Client: My target is the regulatory protein RecX from Bacterioplanoides, and my design is a 66-residue minibinder.

Target: MQQKKPDFLDENELRRAAVDLLSRRDYSRLELFRKLKSRCEKIEILEQLLDDLQQRQWQSDLRFAESFLNSRFARGLGPLRIRQELKEKGINAQTITLTFESFEGDWYDSALQTLKKKYHSLKENDPNRKQKLYRFMAYRGFSQDYITYALDELNNTQ

Starting design: DEEYEETKEAYIDELEEMWDAGAPPEEQQKLLQKLRRFLRQYARSNGLSLKAFLNADDDDDDDDDD

Predicted complex (target, then binder):
């Protein structure tokens, strides 16, 4: 007689756990898999559940990617970093492309506002201020075009 | 609190009925979105942290990347 490990979920309990997660926000398929795999004895049951959730449109990688992009944009992250984070969440290249093509946010304005916030946190007489701003913006995922634009705009308003 | 839990459970029960009945996927998704709006409105009306209330712990990015 095989003894069941405590806290393994059967098929119905696994579905209920997934519904609870999805009732709070969108998840990528990979995120759901990672959150539920330790609670599932047979991975095939989880894979089938994830397929069913997708078919019923309860889960959508596209909806997740769109929500994620909006959230990260609002936090002042740039396109390069957001693309990388979407890949880490398991979003395929075609979905990432669709998500960015439909996005209507202003990346140049976002870069400028993000740079301004960092600028005000640095000491006015710091001899390395421009270098620190550039490095910060690159780390936030803004490409050179955005960084150069934002630095230029900041200089013009001084 | 008890009204919140009863309302949340009613949404979840209806979703499970739609799952079992094979309701059109777009209608199932619509109901899920209604539940999400309810949860978010409740959190805001009661001054709860949206992140903590919605269990957004897999948003593990720290935007203090100095």
């Amino acid at each position: 007689m095989q003894q069941k490990k405590p806290d393994f979920l059967d098929e119905n309990e696994l579905r209920r756990a997934a519904v609870d997660l999805l009732s709070r926000r969108d998840y990528s398929r990979l995120e759901l898999f990672r959150k539920l795999k330790s609670r599932c004895e047979k991975i095939e049951i989880l894979e089938q559940l994830l397929d069913d959730l997708q078919q019923r449109q309860w889960q959508s990688d596209l909806r997740f990617a769109e929500s994620f992009l909006n959230s990260r944009f609002a936090r002042g992250l740039g396109p390069l970093r957001i693309r990388q984070e979407l890949k880490e969440k398991g979003i395929n290249a075609q979905t990432i492309t669709l998500t960015f093509e439909s996005f209507e946010g202003d990346w140049y304005d976002s870069a400028l506002q993000t740079l301004k916030k960092k600028y005000h946190s640095l000491k006015e007489n710091d001899p390395n201020r421009k270098q620190k701003l550039y490095r910060f913006m690159a780390y936030r995922g803004f490409s050179q075009d955005y960084i150069t634009y934002a630095l230029d705009e900041l200089n013009n308003t001084q | 609190d008890e009204e919140y839990e009863e309302t949340k459970e009613a949404y979840i029960d209806e979703l499970e009925e739609m799952w079992d009945a094979g309701a059109p996927p777009e209608e199932q998704q619509k109901l899920l979105q209604k539940l999400r709006r309810f949860l978010r409105q409740y959190a805001r009306s009661n001054g709860l942290s949206l992140k903590a209330f919605l269990n957004a712990d897999d948003d593990d990015d720290d935007d203090d990347d100095d």

How does the design sit?

Consultant: Mainly on its first two helices. Binder Trp19 nestles among target Arg15, Leu53, Arg56 and Trp58, with binder Leu15 also against that tryptophan. Binder Glu9, Asp13 and Glu16 form salt bridges with target Arg16, while binder Arg36 and Arg40 hydrogen-bond to the target backbone between Leu22 and Arg25. An acidic tail follows the third helix. All structures and binding effects here are inferred by computation, not measured.

Client: The first trial changes binder Asp13 to Asn and Gln28 to Ala. What happens?

Consultant: A large predicted gain, making this the current lead. Asn13 trades the salt bridge to target Arg16 for a hydrogen bond. Ala28 gives up glutamine's contact with target Arg56 and hydrogen bond to target Trp58, but still rests against that ring, which binder Met18 now reaches too. A smaller side chain may let the helices settle closer, though neither swap is tested alone.

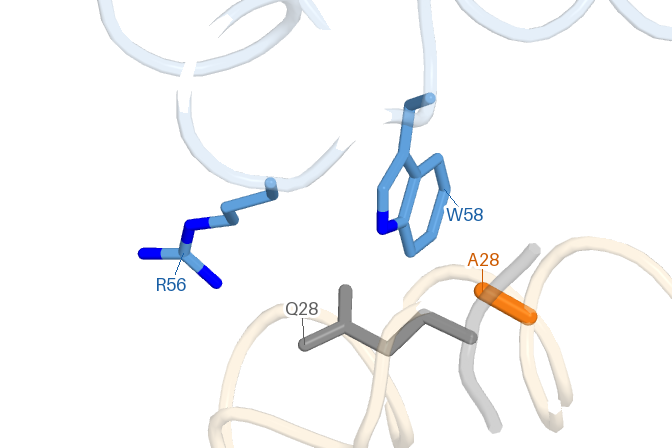
Binder Gln28 to Ala beside target Arg56 and Trp58, with the old side chain gray, the new one orange and target residues blue. Throughout, dashed lines are the polar contacts of just the one model drawn; the discussion ignores those that don't recur across predictions.

Client: Building on that, what about Asp59 to Ser and Asp63 to Gly?

Consultant: The pair is predicted to be neutral, so the current lead stays. In the binder's tail, position 59 only grazes target arginines before and after, and position 63 has no lasting partner.

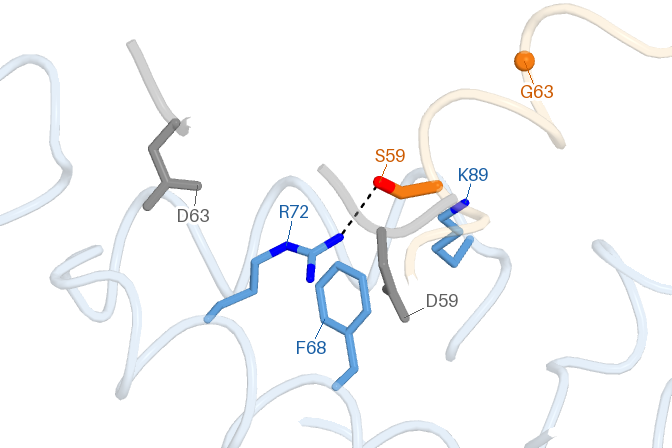
Asp59 to Ser and Asp63 to Gly, with the old binder overlaid on the new pose, and target Phe68, Arg72 and Lys89.

Client: And Leu32 to Met with Lys51 to Arg?

Consultant: No predicted change, and neither is kept. Met32 lies against target Leu22 and Trp58, where leucine touched target Ser23. Binder position 51, previously free, now brings its positive charge near target Arg75.

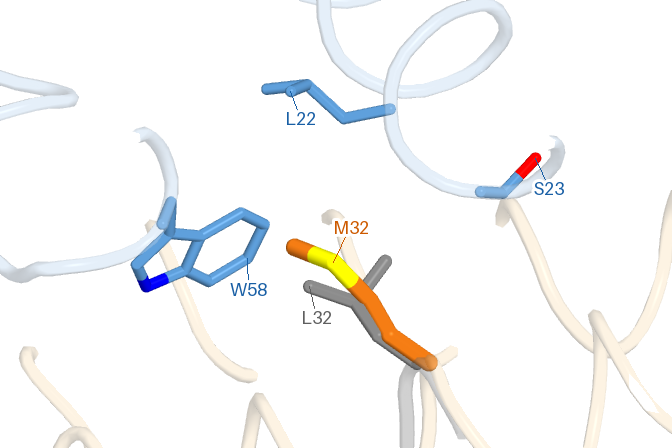
Leu32 to Met, with target Leu22, Ser23 and Trp58.

Client: How about Leu15 to Arg and Glu16 to Lys?

Consultant: That is predicted to be strongly deleterious. Leu15 sat against target Val19 and Trp58, and Glu16 paired with target Arg16. The variant cannot be placed reliably, so its contacts are unknown. Plausibly, a charge on a hydrophobic patch and a lysine facing arginine are both unwelcome.

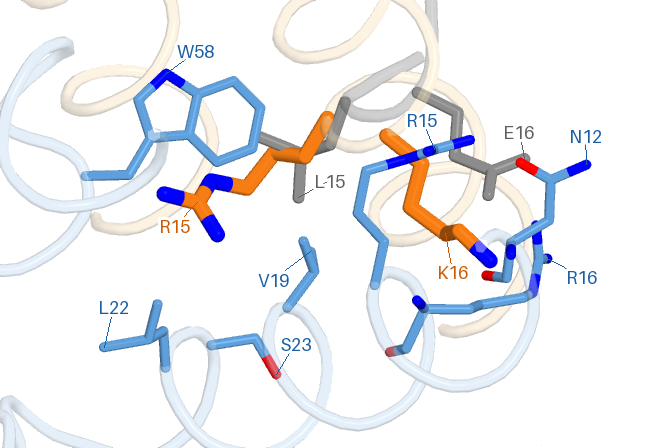
Leu15 to Arg and Glu16 to Lys, superimposed on the earlier pose, with target Arg16, Val19 and Trp58.

Client: What comes of Trp19 to Glu and Leu32 to Tyr?

Consultant: A large predicted loss, with no dependable binding arrangement. Trp19 spanned target Arg15, Asp52, Leu53, Arg56 and Trp58, a surface that a small, charged glutamate probably cannot cover. Tyrosine might also crowd the spot where leucine met target Ser23; the effects cannot be separated.

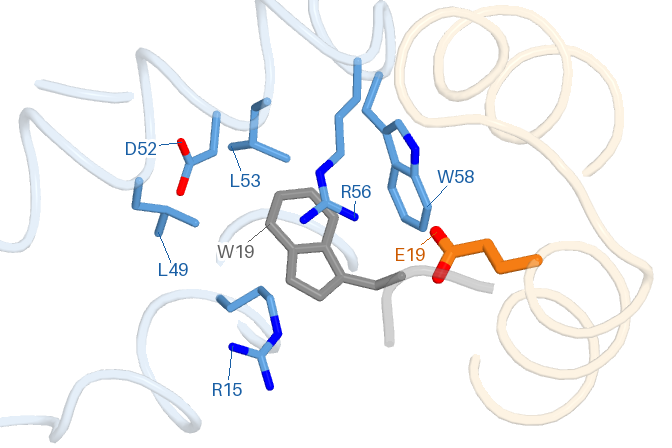
Trp19 to Glu, superimposed on the earlier pose, with target Arg15, Asp52, Leu53, Arg56 and Trp58.

Client: Suppose we change Leu15 to Ile and Glu16 to Tyr?

Consultant: The predicted loss is again large, and no trustworthy pose emerges. Tyrosine cannot keep the salt bridge to target Arg16. Isoleucine remains hydrophobic, but branches nearer the backbone and may fit target Val19 and Trp58 less well.

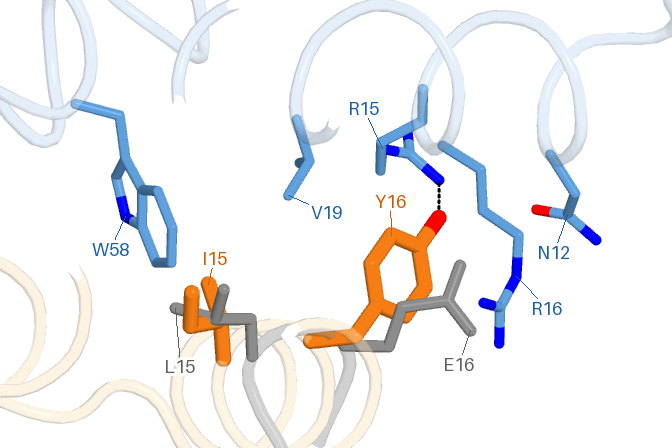
Leu15 to Ile and Glu16 to Tyr, with target Arg15, Arg16, Val19 and Trp58.

Client: What do Asn13 to Lys and Asp63 to Gln do?

Consultant: They are predicted to be neutral and are not adopted. Lys13 loses the hydrogen bond to target Arg16, suggesting that bond is dispensable. Gln63 brushes target Arg75, where aspartate had no stable contact.

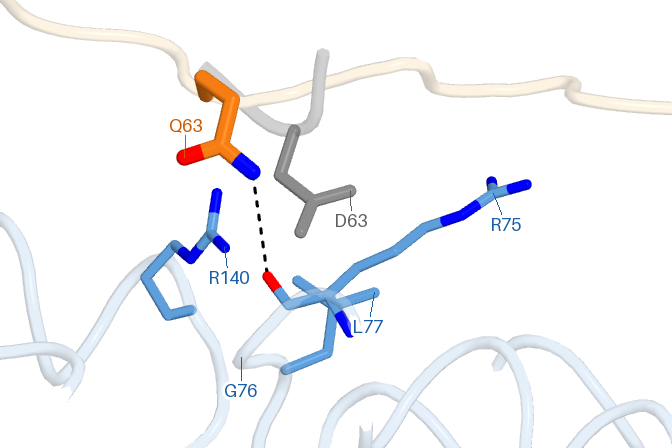
Asp63 to Gln, with target Arg75, Gly76, Leu77 and Arg140.

Client: And Glu16 to Asp with Asp60 to Asn?

Consultant: Predicted binding is about level, so the current lead stands. Asp16 keeps the salt bridge to target Arg16 and adds one to target Arg15, so a shorter acid seems adequate. Binder Ile12 and Arg36 shed some contacts, and position 60 loses its faint touch on target Arg75.

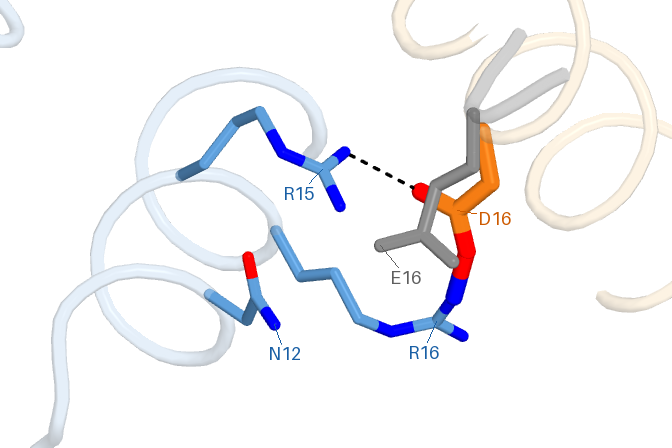
Glu16 to Asp, with target Asn12, Arg15 and Arg16.

Client: How does Glu16 to Tyr fare alongside Asp63 to Glu?

Consultant: It is predicted to be deleterious. Tyr16 hydrogen-bonds to the backbone of target Asn12 and Arg16, but the salt bridge disappears, as do the links from binder Asn13 to target Arg16 and binder Asp57 to target Lys35. Position 63 stays unengaged, so the missing charge at 16 is the likelier cause. The steeper loss when Tyr16 came with Ile15 suggests that isoleucine did harm of its own.

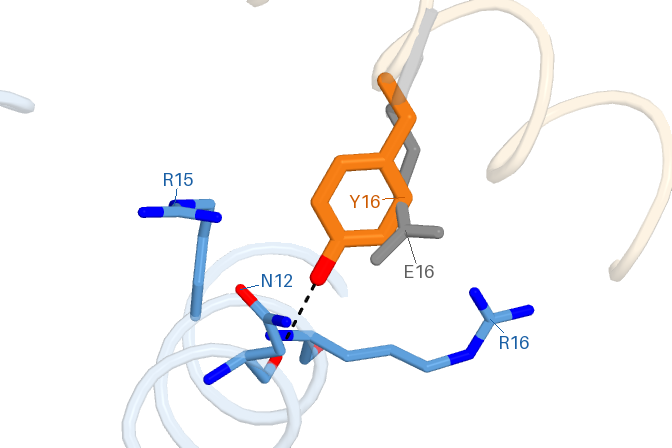
Glu16 to Tyr, with target Asn12, Arg15 and Arg16.

Client: What about Trp19 to Phe and Leu54 to Trp?

Consultant: Together they bring a large predicted loss. Phe19 retains most of tryptophan's neighbors but loses target Asp52, while Trp54 presses on target Arg24, which leucine only skimmed. The binder shifts, and its Asp57 parts from target Lys35. Either the smaller ring at 19 or the added bulk at 54 could be responsible.

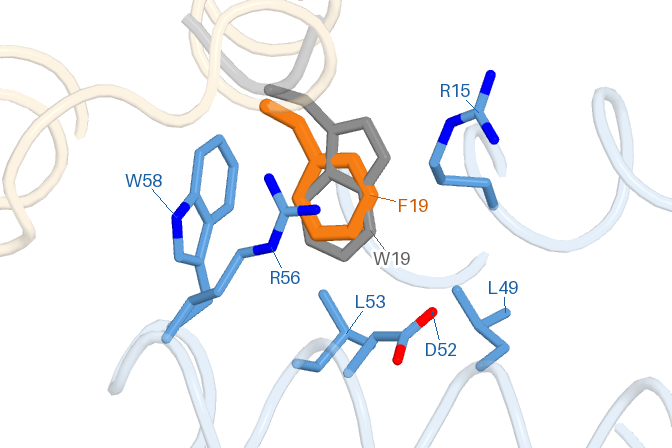
Trp19 to Phe, with target Arg15, Asp52, Leu53, Arg56 and Trp58.

Client: And binder Asp20 to Glu with Asp63 to Glu?

Consultant: A neutral prediction, leaving the current lead in place. Position 20 loses a marginal contact with target Arg15, and position 63 still has no steady partner. Both swaps preserve charge at sites that seem peripheral.

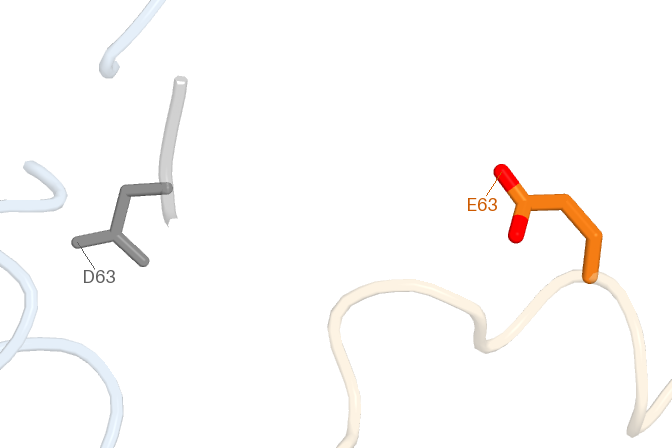
Asp63 to Glu, with the old binder overlaid on the new pose and no target residue near enough to draw.

Client: What happens with Leu39 to Gln and Asp62 to Glu?

Consultant: This trial is predicted to be beneficial, and both swaps join the current lead. Leu39 leaned on target Arg24; Gln39 instead hydrogen-bonds to the backbone and side chain of target Ser23. An amide can satisfy polar groups that leucine cannot. Glu62 merely loses a glancing contact with target Arg75, so Gln39 is the more plausible contributor, though it is not isolated.

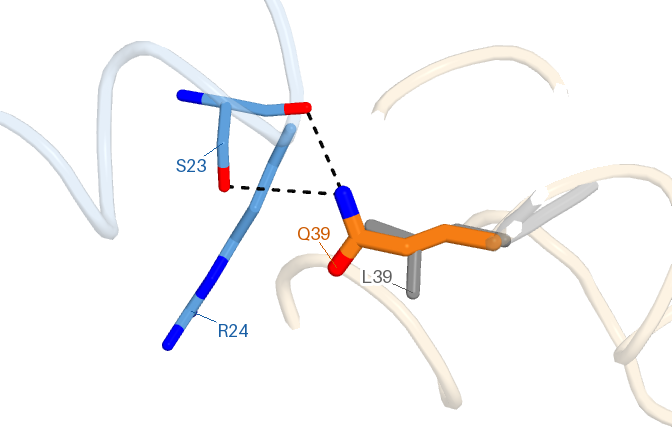
Leu39 to Gln, with target Ser23 and Arg24.

Client: From there, what about Leu35 to Glu and Arg36 to His?

Consultant: A predicted loss. Glu35 touches target Ser23 as leucine did. His36 still bonds to the target backbone but lacks arginine's salt bridge to target Asp26, and binder Gln39 loses its hydrogen bonds to target Ser23. Those missing polar links may explain the cost, without singling out either swap.

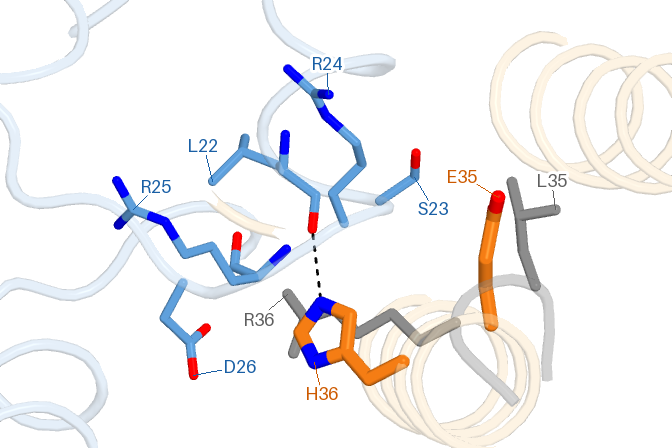
Leu35 to Glu and Arg36 to His, with target Leu22 through Asp26.

Client: How do Asp59 to Ser and Asp60 to Gly compare?

Consultant: They come out neutral in the prediction and are not kept. Position 59 goes from grazing target Lys89 to grazing target Arg72 as well, while position 60 holds on to nothing either way.

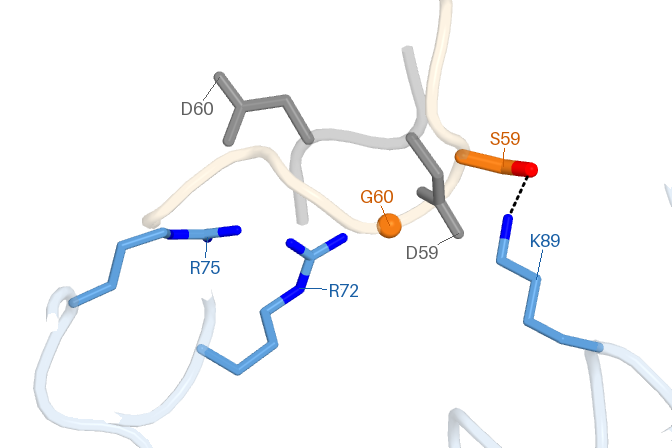
Asp59 to Ser and Asp60 to Gly, with target Arg72, Arg75 and Lys89.

Client: And Leu32 to Met with Leu50 to Tyr?

Consultant: Neither gain nor loss is predicted, so the current lead holds. Met32 adds target Leu22 and Trp58 to leucine's contact with target Ser23. Tyr50, unlike the unengaged leucine, hydrogen-bonds to the backbone of target Arg24, but binder Arg40 loses its bond there, perhaps an even exchange.

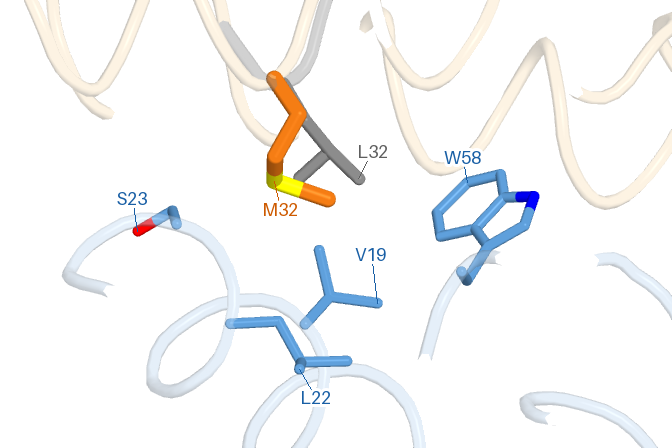
Leu32 to Met, with target Val19, Leu22, Ser23 and Trp58.

Client: What if Leu32 to Met comes with Asp61 to Tyr?

Consultant: That too is predicted to be neutral. Met32 makes the same extra contacts. Tyr61 only skims target Arg72, giving up both a salt bridge to target Arg81 and a likely repulsion from target Glu85. Binder Asp60 pairs with target Arg25, while binder Gln39 loses its bond to the side chain of target Ser23. These changes may offset one another.

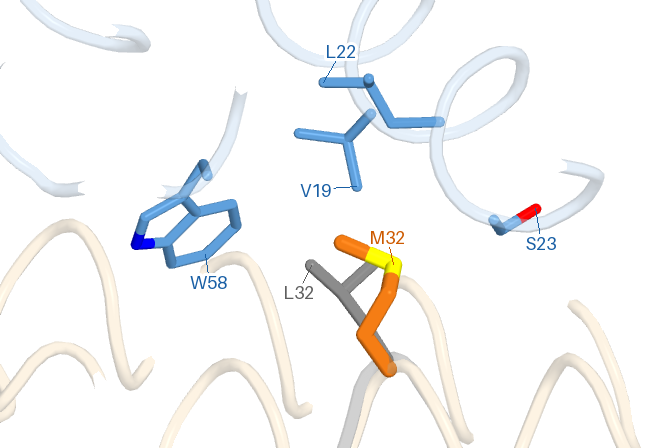
Leu32 to Met beside target Val19, Leu22, Ser23 and Trp58.

Client: Which design is best overall?

Consultant: The one carrying Asp13 to Asn, Gln28 to Ala, Leu39 to Gln and Asp62 to Glu. It shows a large predicted gain over the start, with a confidently modelled interface.

Final design: DEEYEETKEAYINELEEMWDAGAPPEEAQKLLQKLRRFQRQYARSNGLSLKAFLNADDDDDEDDDD

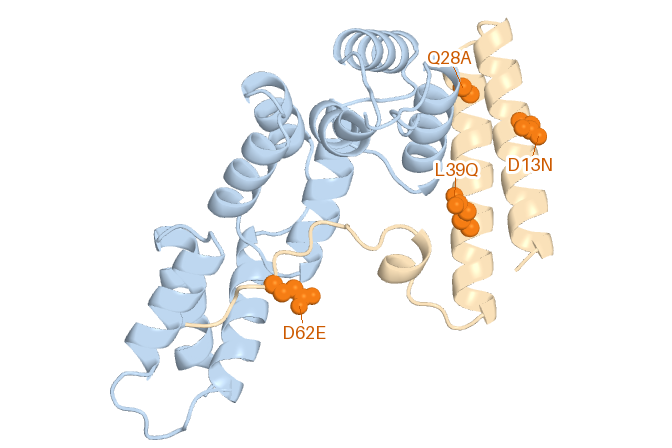
The whole final complex, with the target pale blue, the binder pale orange and side chains that differ from the start as orange spheres.

Client: So what does this target want from a binder?

Consultant: The swaps came in pairs, so individual roles are inferred. Around target Trp58, the predictions favor closely fitted hydrophobic side chains: binder Trp19 and Leu15, with a small Ala28 alongside. They favor an acid, Glu or Asp, at binder position 16, facing target Arg15 and Arg16. Along target Leu22 to Asp26 they favor polar partners, with binder Gln39 supplying hydrogen bonds and Arg36 a salt bridge.

Binder position 32 accepts Leu or Met, and the tail positions tried appear tolerant. The predictions argue against charge or altered shape at binder positions 15 and 19, removing the acid at 16, and combining Glu35 with His36. Bulky aromatics at 32 and 54 are also suspect, though each appears only alongside a swap of Trp19.